# Editing a minibinder against a Deinococcus DUF2171 protein

The target is a DUF2171 domain-containing protein from Deinococcus.

Target sequence: MNEIAQDMPIFCADGVQHGAVVEVDREYIRMRLPDDNRDHFVPLSAVARVDGAVHLNLSHHDLLATL

Starting binder sequence: SFKNELKKLLKRTKKKIKKILKNDPEKANEYIKMVEKAIEAAMNLDYSKVVDLMKEVLDKIYGIDDEKIGRKMLIAITMVKFKLMDLLKEEANQ

Folding the sequences together gives this model.
Amino acid sequence: MNEIAQDMPIFCADGVQHGAVVEVDREYIRMRLPDDNRDHFVPLSAVARVDGAVHLNLSHHDLLATL
Amino acid sequence: SFKNELKKLLKRTKKKIKKILKNDPEKANEYIKMVEKAIEAAMNLDYSKVVDLMKEVLDKIYGIDDEKIGRKMLIAITMVKFKLMDLLKEEANQ
């Protein structure tokens, strides 16, 4: 299944898991983080592929610098 | 070019902020000025300053009491931050 769905894990380009999908829209994903109850958004342009999980085109370090 | 992309990004961002905060133009101008500083830092390839300034913008947005306005601002500024970091990465690879 190649559609982005609620609760899919989110993986960074370096294989590190960081959060899961809460909500998806045309332009962004709203994500749930393990230790942060604030809303975080990632644009769909940052998604490299979807295969039951969301794989971002950013390393974990770059994602944290951008969130 | 890199500088032209940054100028286009700033123009789009100003328009978006003014739309979201149309009923509070003084507040809109505050956010616009903060984003202008971040884009100026990007023009100087000052990566750590861009990260710090955009974090400051996002931290201020988390303080907005109106949930609908806060969500719209958070989405808009997050998209700007991701595009800005993409442009910096592309320029570094030239």

All structures and binding outcomes here are computed predictions, not measurements.

## 1. I to M at position 75 and M to R at position 79

With these edits in helix 4, the variant ranks far worse than the starting design, our initial reference. In the reference, binder I75 lies against target Y28 and F41, and binder M79 against target Y28 and P43. The variant has no reliable placement on the target. Putting a charged arginine on this largely nonpolar patch is a plausible cause, though exchanging a branched isoleucine for a flexible methionine may also contribute.

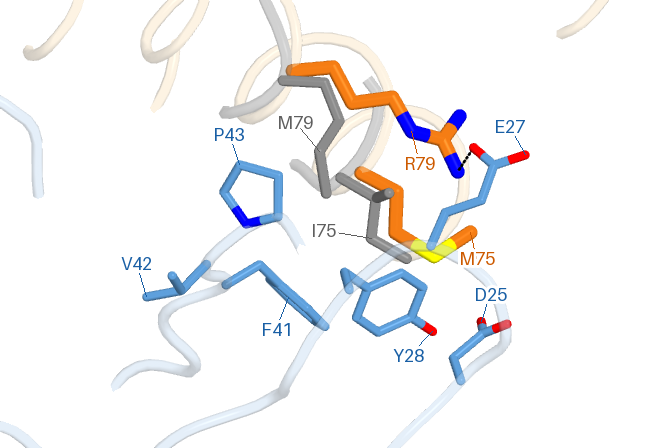
The edits I to M at position 75 and M to R at position 79, with old side chains in gray, new ones in orange and target residues, including Y28, F41 and P43, in blue. Dashes in these pictures mark polar contacts in a single prediction; a bond that most other predictions lack is treated as absent in the text.

## 2. Y to F at position 62 and F to N at position 82

This pair is predicted to destabilize the complex severely. Binder Y62, in helix 3, rests against target R38 and hydrogen-bonds to the backbone of target D39. Binder F82, in helix 4, sits among target V42, P43, A46, L58, L63 and T66. One edit removes a hydroxyl, and the other puts a small polar amide in a hydrophobic pocket. No dependable bound arrangement emerges, and either edit could be responsible.

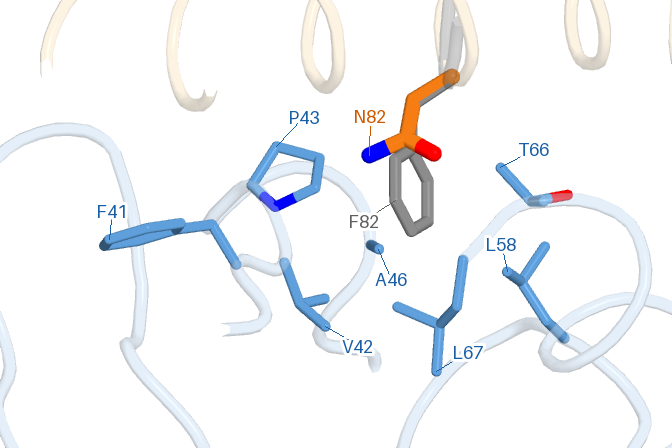
F to N at position 82, overlaid on the reference pose, with target residues including V42, P43, L58 and T66.

## 3. R to G at position 71 and K to L at position 81

The variant comes out far behind in the prediction. In the reference, R71 on binder helix 4 forms a salt bridge with target E23, hydrogen-bonds to target Y28 and touches target F41, although it lies near the like charge of target R30. Binder K81 donates hydrogen bonds to the backbone of target A65, T66 and L67. Neither replacement can supply these polar interactions, and glycine may also loosen the helix. The variant's docking is too uncertain to show which loss matters more.

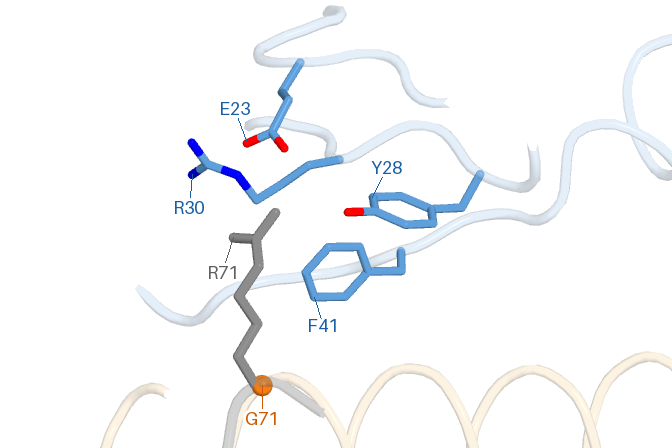
R to G at position 71, overlaid on the reference pose, with target E23, Y28, R30 and F41.

## 4. D to K at position 65

Reversing this charge leaves the ranking essentially unchanged. Binder position 65 is in a loop, and neither aspartate nor lysine keeps a consistent contact with the target, which probably explains the tolerance. The edit is not carried forward.

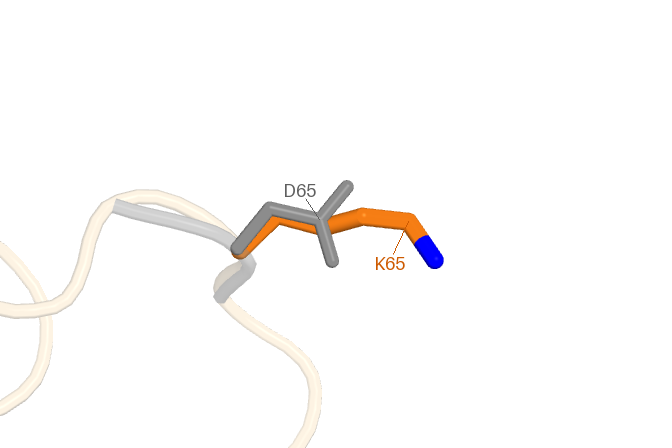
D to K at position 65, with no target residue near enough to be drawn.

## 5. V to A at position 51

Alanine at this helix 3 position ranks worse than the reference. Binder V51 only grazes target A65, and the shorter side chain loses even that. So small a contact hardly explains the result by itself; valine may also help support the binder's own fold.

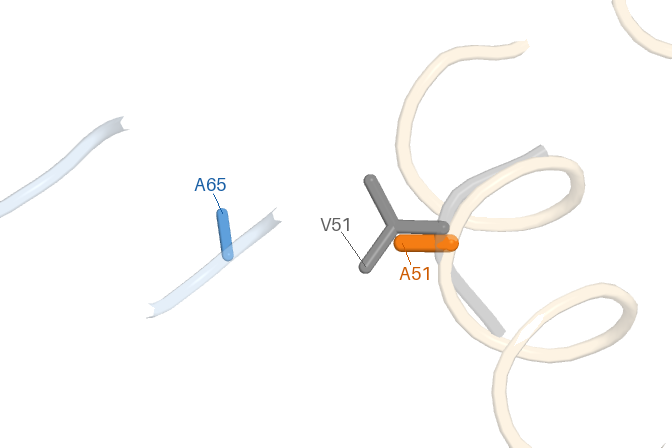
V to A at position 51, beside target A65.

## 6. K to A at position 89

This edit is predicted to destabilize the complex. Binder K89, near the end of helix 4, forms a salt bridge with target D62. Alanine has neither the charge nor the reach for that and makes no lasting contact, suggesting that the lysine's interaction is a useful one.

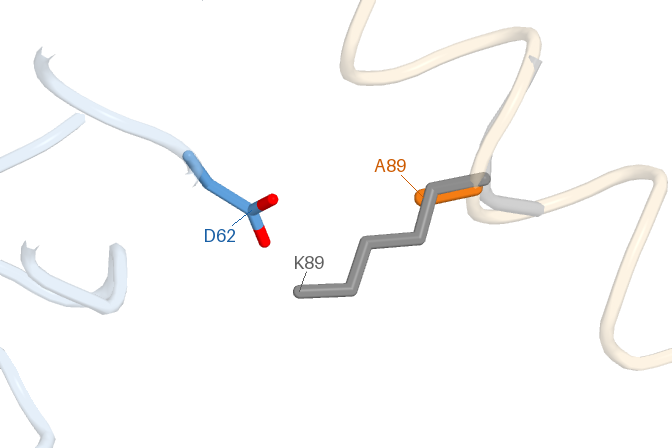
K to A at position 89, with target D62.

## 7. K to Y at position 89

With tyrosine here, the design falls far behind in the prediction. Like alanine, tyrosine cannot form the salt bridge with target D62, but this time the whole binding arrangement becomes uncertain. Charge loss alone would not explain the larger penalty, so the bulky, rigid ring may also fit poorly.

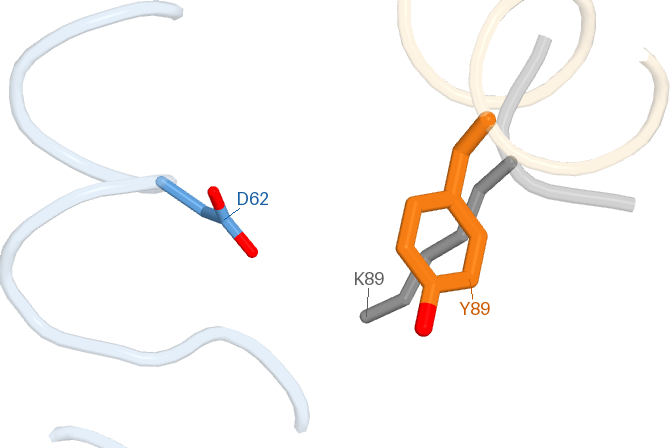
K to Y at position 89, with target D62.

## 8. K to D at position 72

The variant ranks about level with the reference. Although binder position 72 is next to R71 in helix 4, neither lysine nor aspartate engages the target steadily. Successive helical residues point about 100 degrees apart, so a neighbor of an interface residue can have little role in binding. K72 stays.

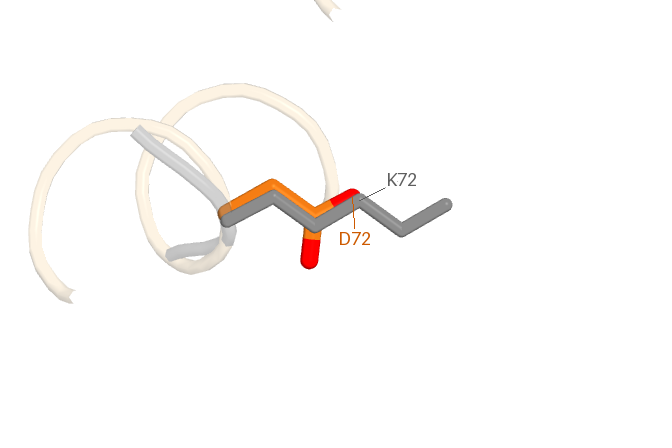
K to D at position 72, with no target residue in drawing range.

## 9. Y to F at position 62

On its own, this edit ranks far worse. Phenylalanine keeps the ring that lies against target R38 but lacks the hydroxyl for a hydrogen bond to the backbone of target D39, and the binder no longer docks convincingly. That bond is probably an important anchor for helix 3. This edit alone could also account for variant 2, leaving the effect of asparagine at binder position 82 unresolved.

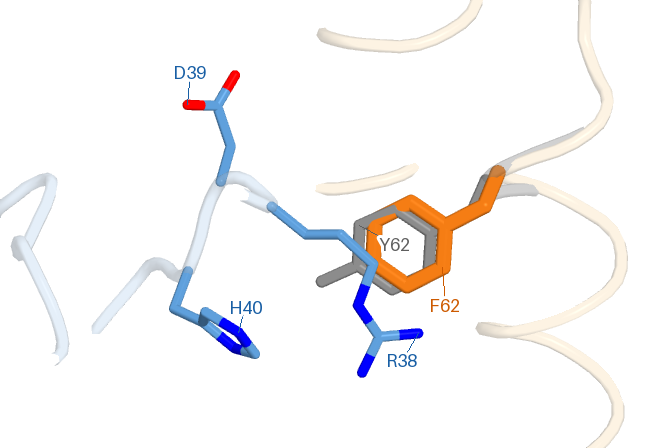
Y to F at position 62, overlaid on the reference pose, with target R38, D39 and H40.

## 10. Y to L at position 31

Leucine at this helix 2 position comes out ahead in the prediction. Neither the old nor the new side chain maintains contact with the target. Elsewhere, however, binder K55 gains hydrogen bonds to the backbone of target L64 and L67. The benefit therefore looks indirect, perhaps arising from a small adjustment in how the binder's helices fit together. The variant with L31 becomes the reference.

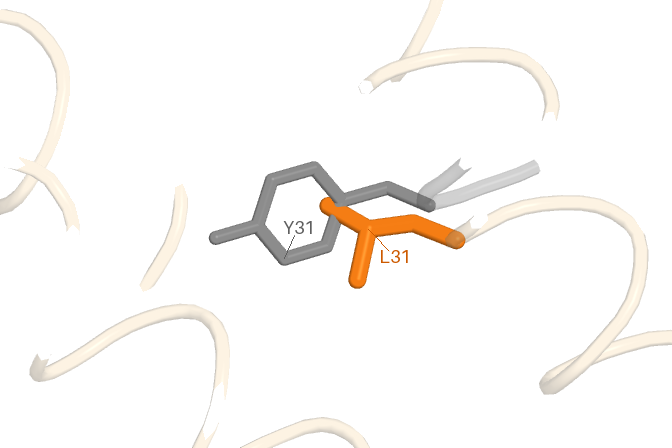
Y to L at position 31, with no target residue close enough to appear.

## 11. R to E at position 71 and K to R at position 89

Together, these edits are predicted to stabilize the complex. Binder E71 gives up the arginine's contacts with target E23, Y28 and F41, but turns a likely repulsion from target R30 into a salt bridge. Binder R89 lies against target D62, without the lysine's salt bridge in this model. The new hydrogen bonds from binder K55 disappear, as does the contact between binder V51 and target A65.

The charge match with target R30 is a tempting explanation, but the edits arrive together and neither can take the credit. Both join L31 in the new reference.

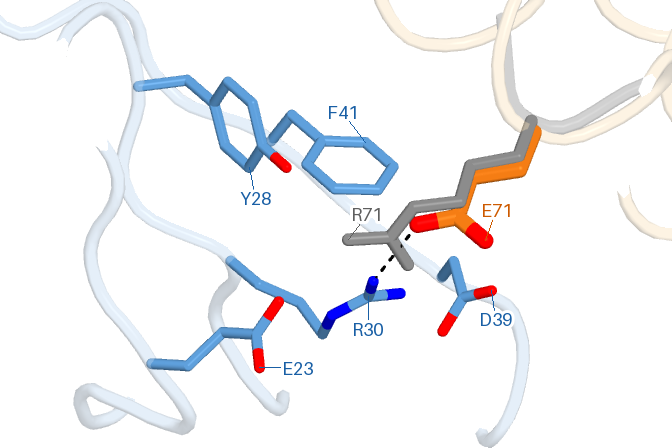
R to E at position 71, with target E23, Y28, R30, D39 and F41.

## 12. F to K at position 82 and R to K at position 89

This combination ranks far below the reference. No trustworthy pose remains from which to read new contacts. Lysine at binder position 89 was compatible with docking in earlier references, so suspicion falls mainly on position 82, though that edit is not isolated. There a charge replaces a ring surrounded by target V42, P43, A46, L58, L63, T66 and L67, and burying a charge among such residues is usually costly.

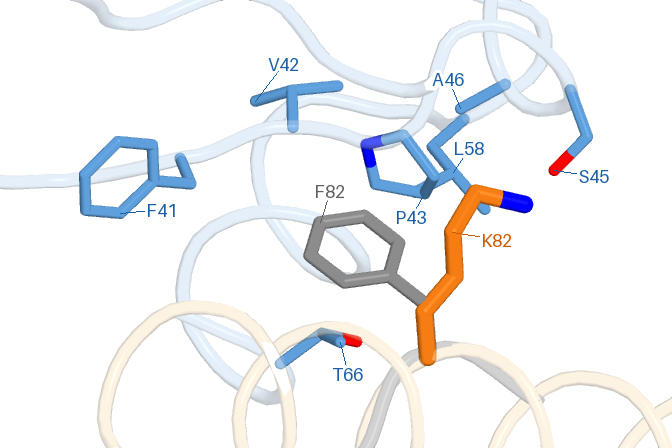
F to K at position 82, overlaid on the reference pose, with target residues including V42, P43, A46 and L58.

## 13. T to S at position 78

The serine variant ranks better. At this position in binder helix 4, both side chains touch target F41, while neighboring binder M79 gains contacts with target F41 and V42. Removing the threonine's methyl group may give the methionine room to settle against the target strand. S78 is carried forward in the new reference.

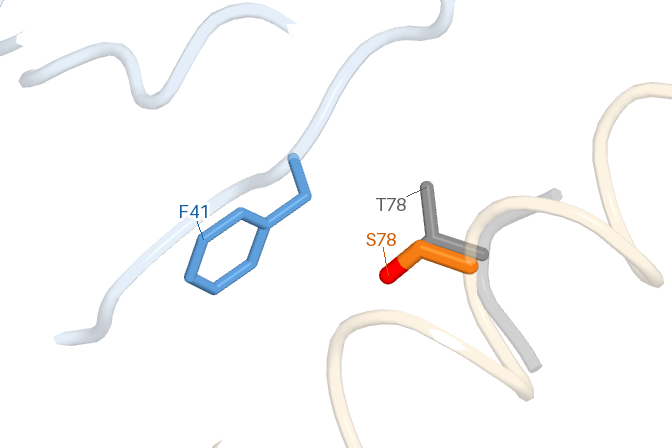
T to S at position 78, beside target F41.

## 14. E to P at position 71 and I to K at position 75

The pair comes out behind in the prediction. Binder P71 loses the salt bridge to target R30 and makes no consistent contact in its place. Binder K75 still lies against target Y28 and F41, presumably using its aliphatic stem, but binder M79 loses touch with target V42. The missing salt bridge, a proline in a helix and a charge beside aromatic rings could each contribute.

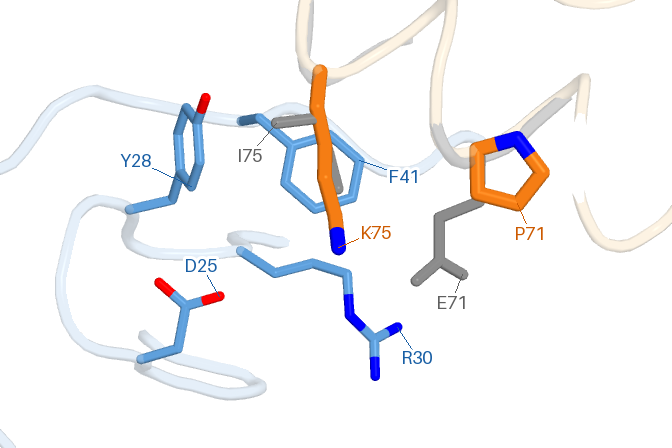
E to P at position 71 and I to K at position 75, with target D25, Y28, R30 and F41.

## 15. E to R at position 71

Restoring arginine makes no appreciable difference to the ranking. Binder R71 recovers its salt bridge with target E23, its hydrogen bond to target Y28 and its contact with target F41, while again sitting near the positive target R30. Binder K81 also gains a hydrogen bond to the backbone of target A65.

Either charge seems able to find a partner here, which cautions against attributing the gain in variant 11 to glutamate alone. The reference keeps E71.

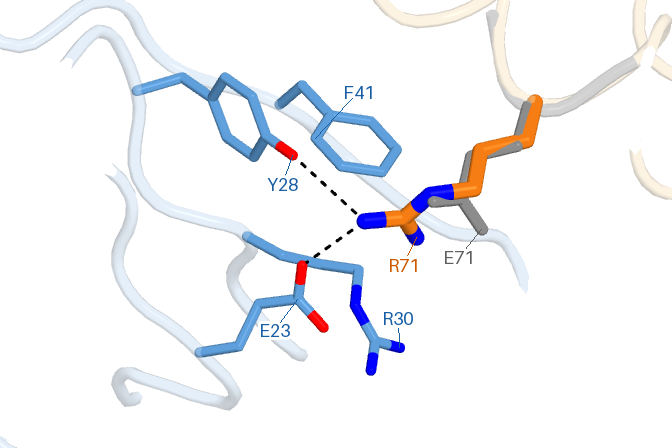
E to R at position 71, with target E23, Y28, R30 and F41.

## 16. D to Y at position 59

This helix 3 edit is predicted to destabilize the complex greatly. Binder D59 forms a salt bridge with target R38, whereas tyrosine finds no steady partner. Binder Y62 also loses its hydrogen bond to target D39, and binder M79 its contacts with target F41 and V42, although binder M85 now touches target D62. The salt bridge may thus help position the wider interface.

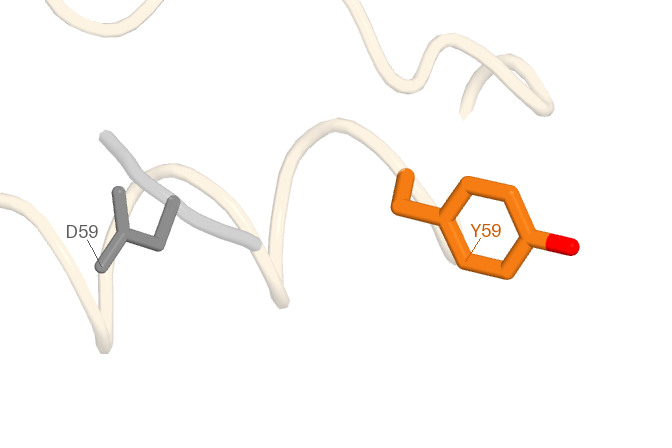
D to Y at position 59, with the reference binder overlaid on the variant's pose and no target residue near enough to be drawn.

## 17. D to F at position 59

Phenylalanine here ranks far worse than the reference. It cannot form a salt bridge with target R38, and the binder's placement becomes unreliable. Aromatic rings can stack against arginine, but both tested here fare poorly, suggesting that the site depends on aspartate's charge, its small size, or both.

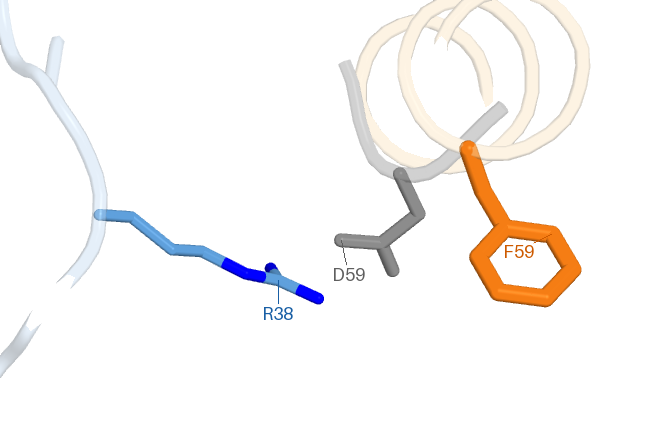
D to F at position 59, overlaid on the reference pose, with target R38.

## The final design and what the target favors

Variant 13 is the best design and ranks far better than the start. It carries Y to L at position 31, R to E at position 71, T to S at position 78 and K to R at position 89.

Final binder sequence: SFKNELKKLLKRTKKKIKKILKNDPEKANELIKMVEKAIEAAMNLDYSKVVDLMKEVLDKIYGIDDEKIGEKMLIAISMVKFKLMDLLREEANQ

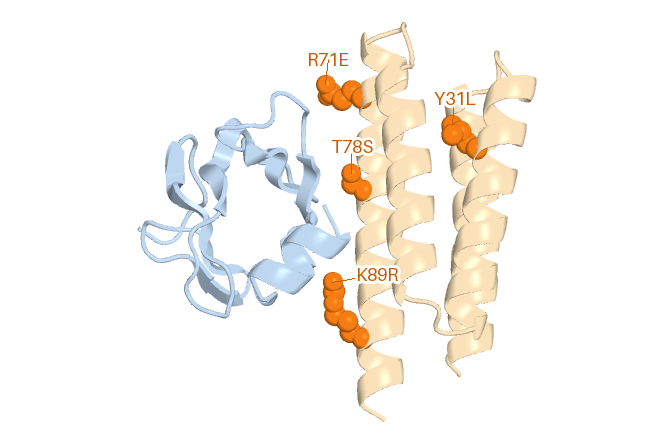
The final complex, with the target in pale blue, the binder in pale orange and side chains that differ from the start as orange spheres.

The predictions favor a largely hydrophobic face on binder helix 4. Binder L74, I75 and M79 cover the target patch formed by Y28, F41, V42 and P43, with the smaller serine preferred to threonine at position 78. Binder F82 fills the pocket bounded by target V42, P43, L58, L63, T66 and L67, and binder M85 adds contact with target T66. Every variant placing a charged or polar residue at binder position 75, 79 or 82 falls behind, though none tests such an edit alone.

Around this core, the predictions favor specific polar partners. The clearest are on binder helix 3: an acidic D59 facing target R38, and Y62 with its hydroxyl available to the backbone of target D39. On helix 4, binder K81 bonds to the backbone of target T66 and L67. Position 89 favors a long basic side chain, and in the final model R89 forms a salt bridge with target D62 and hydrogen-bonds to that residue's backbone and to target T66. Binder position 71 accepts either glutamate or arginine.

Away from the main contacts, the predictions prefer binder L31 to tyrosine and V51 to alanine, and are indifferent to charge reversal at positions 65 and 72. The edits they most clearly argue against are an aromatic ring at binder position 59, loss of the hydroxyl at 62, and alanine or tyrosine at 89.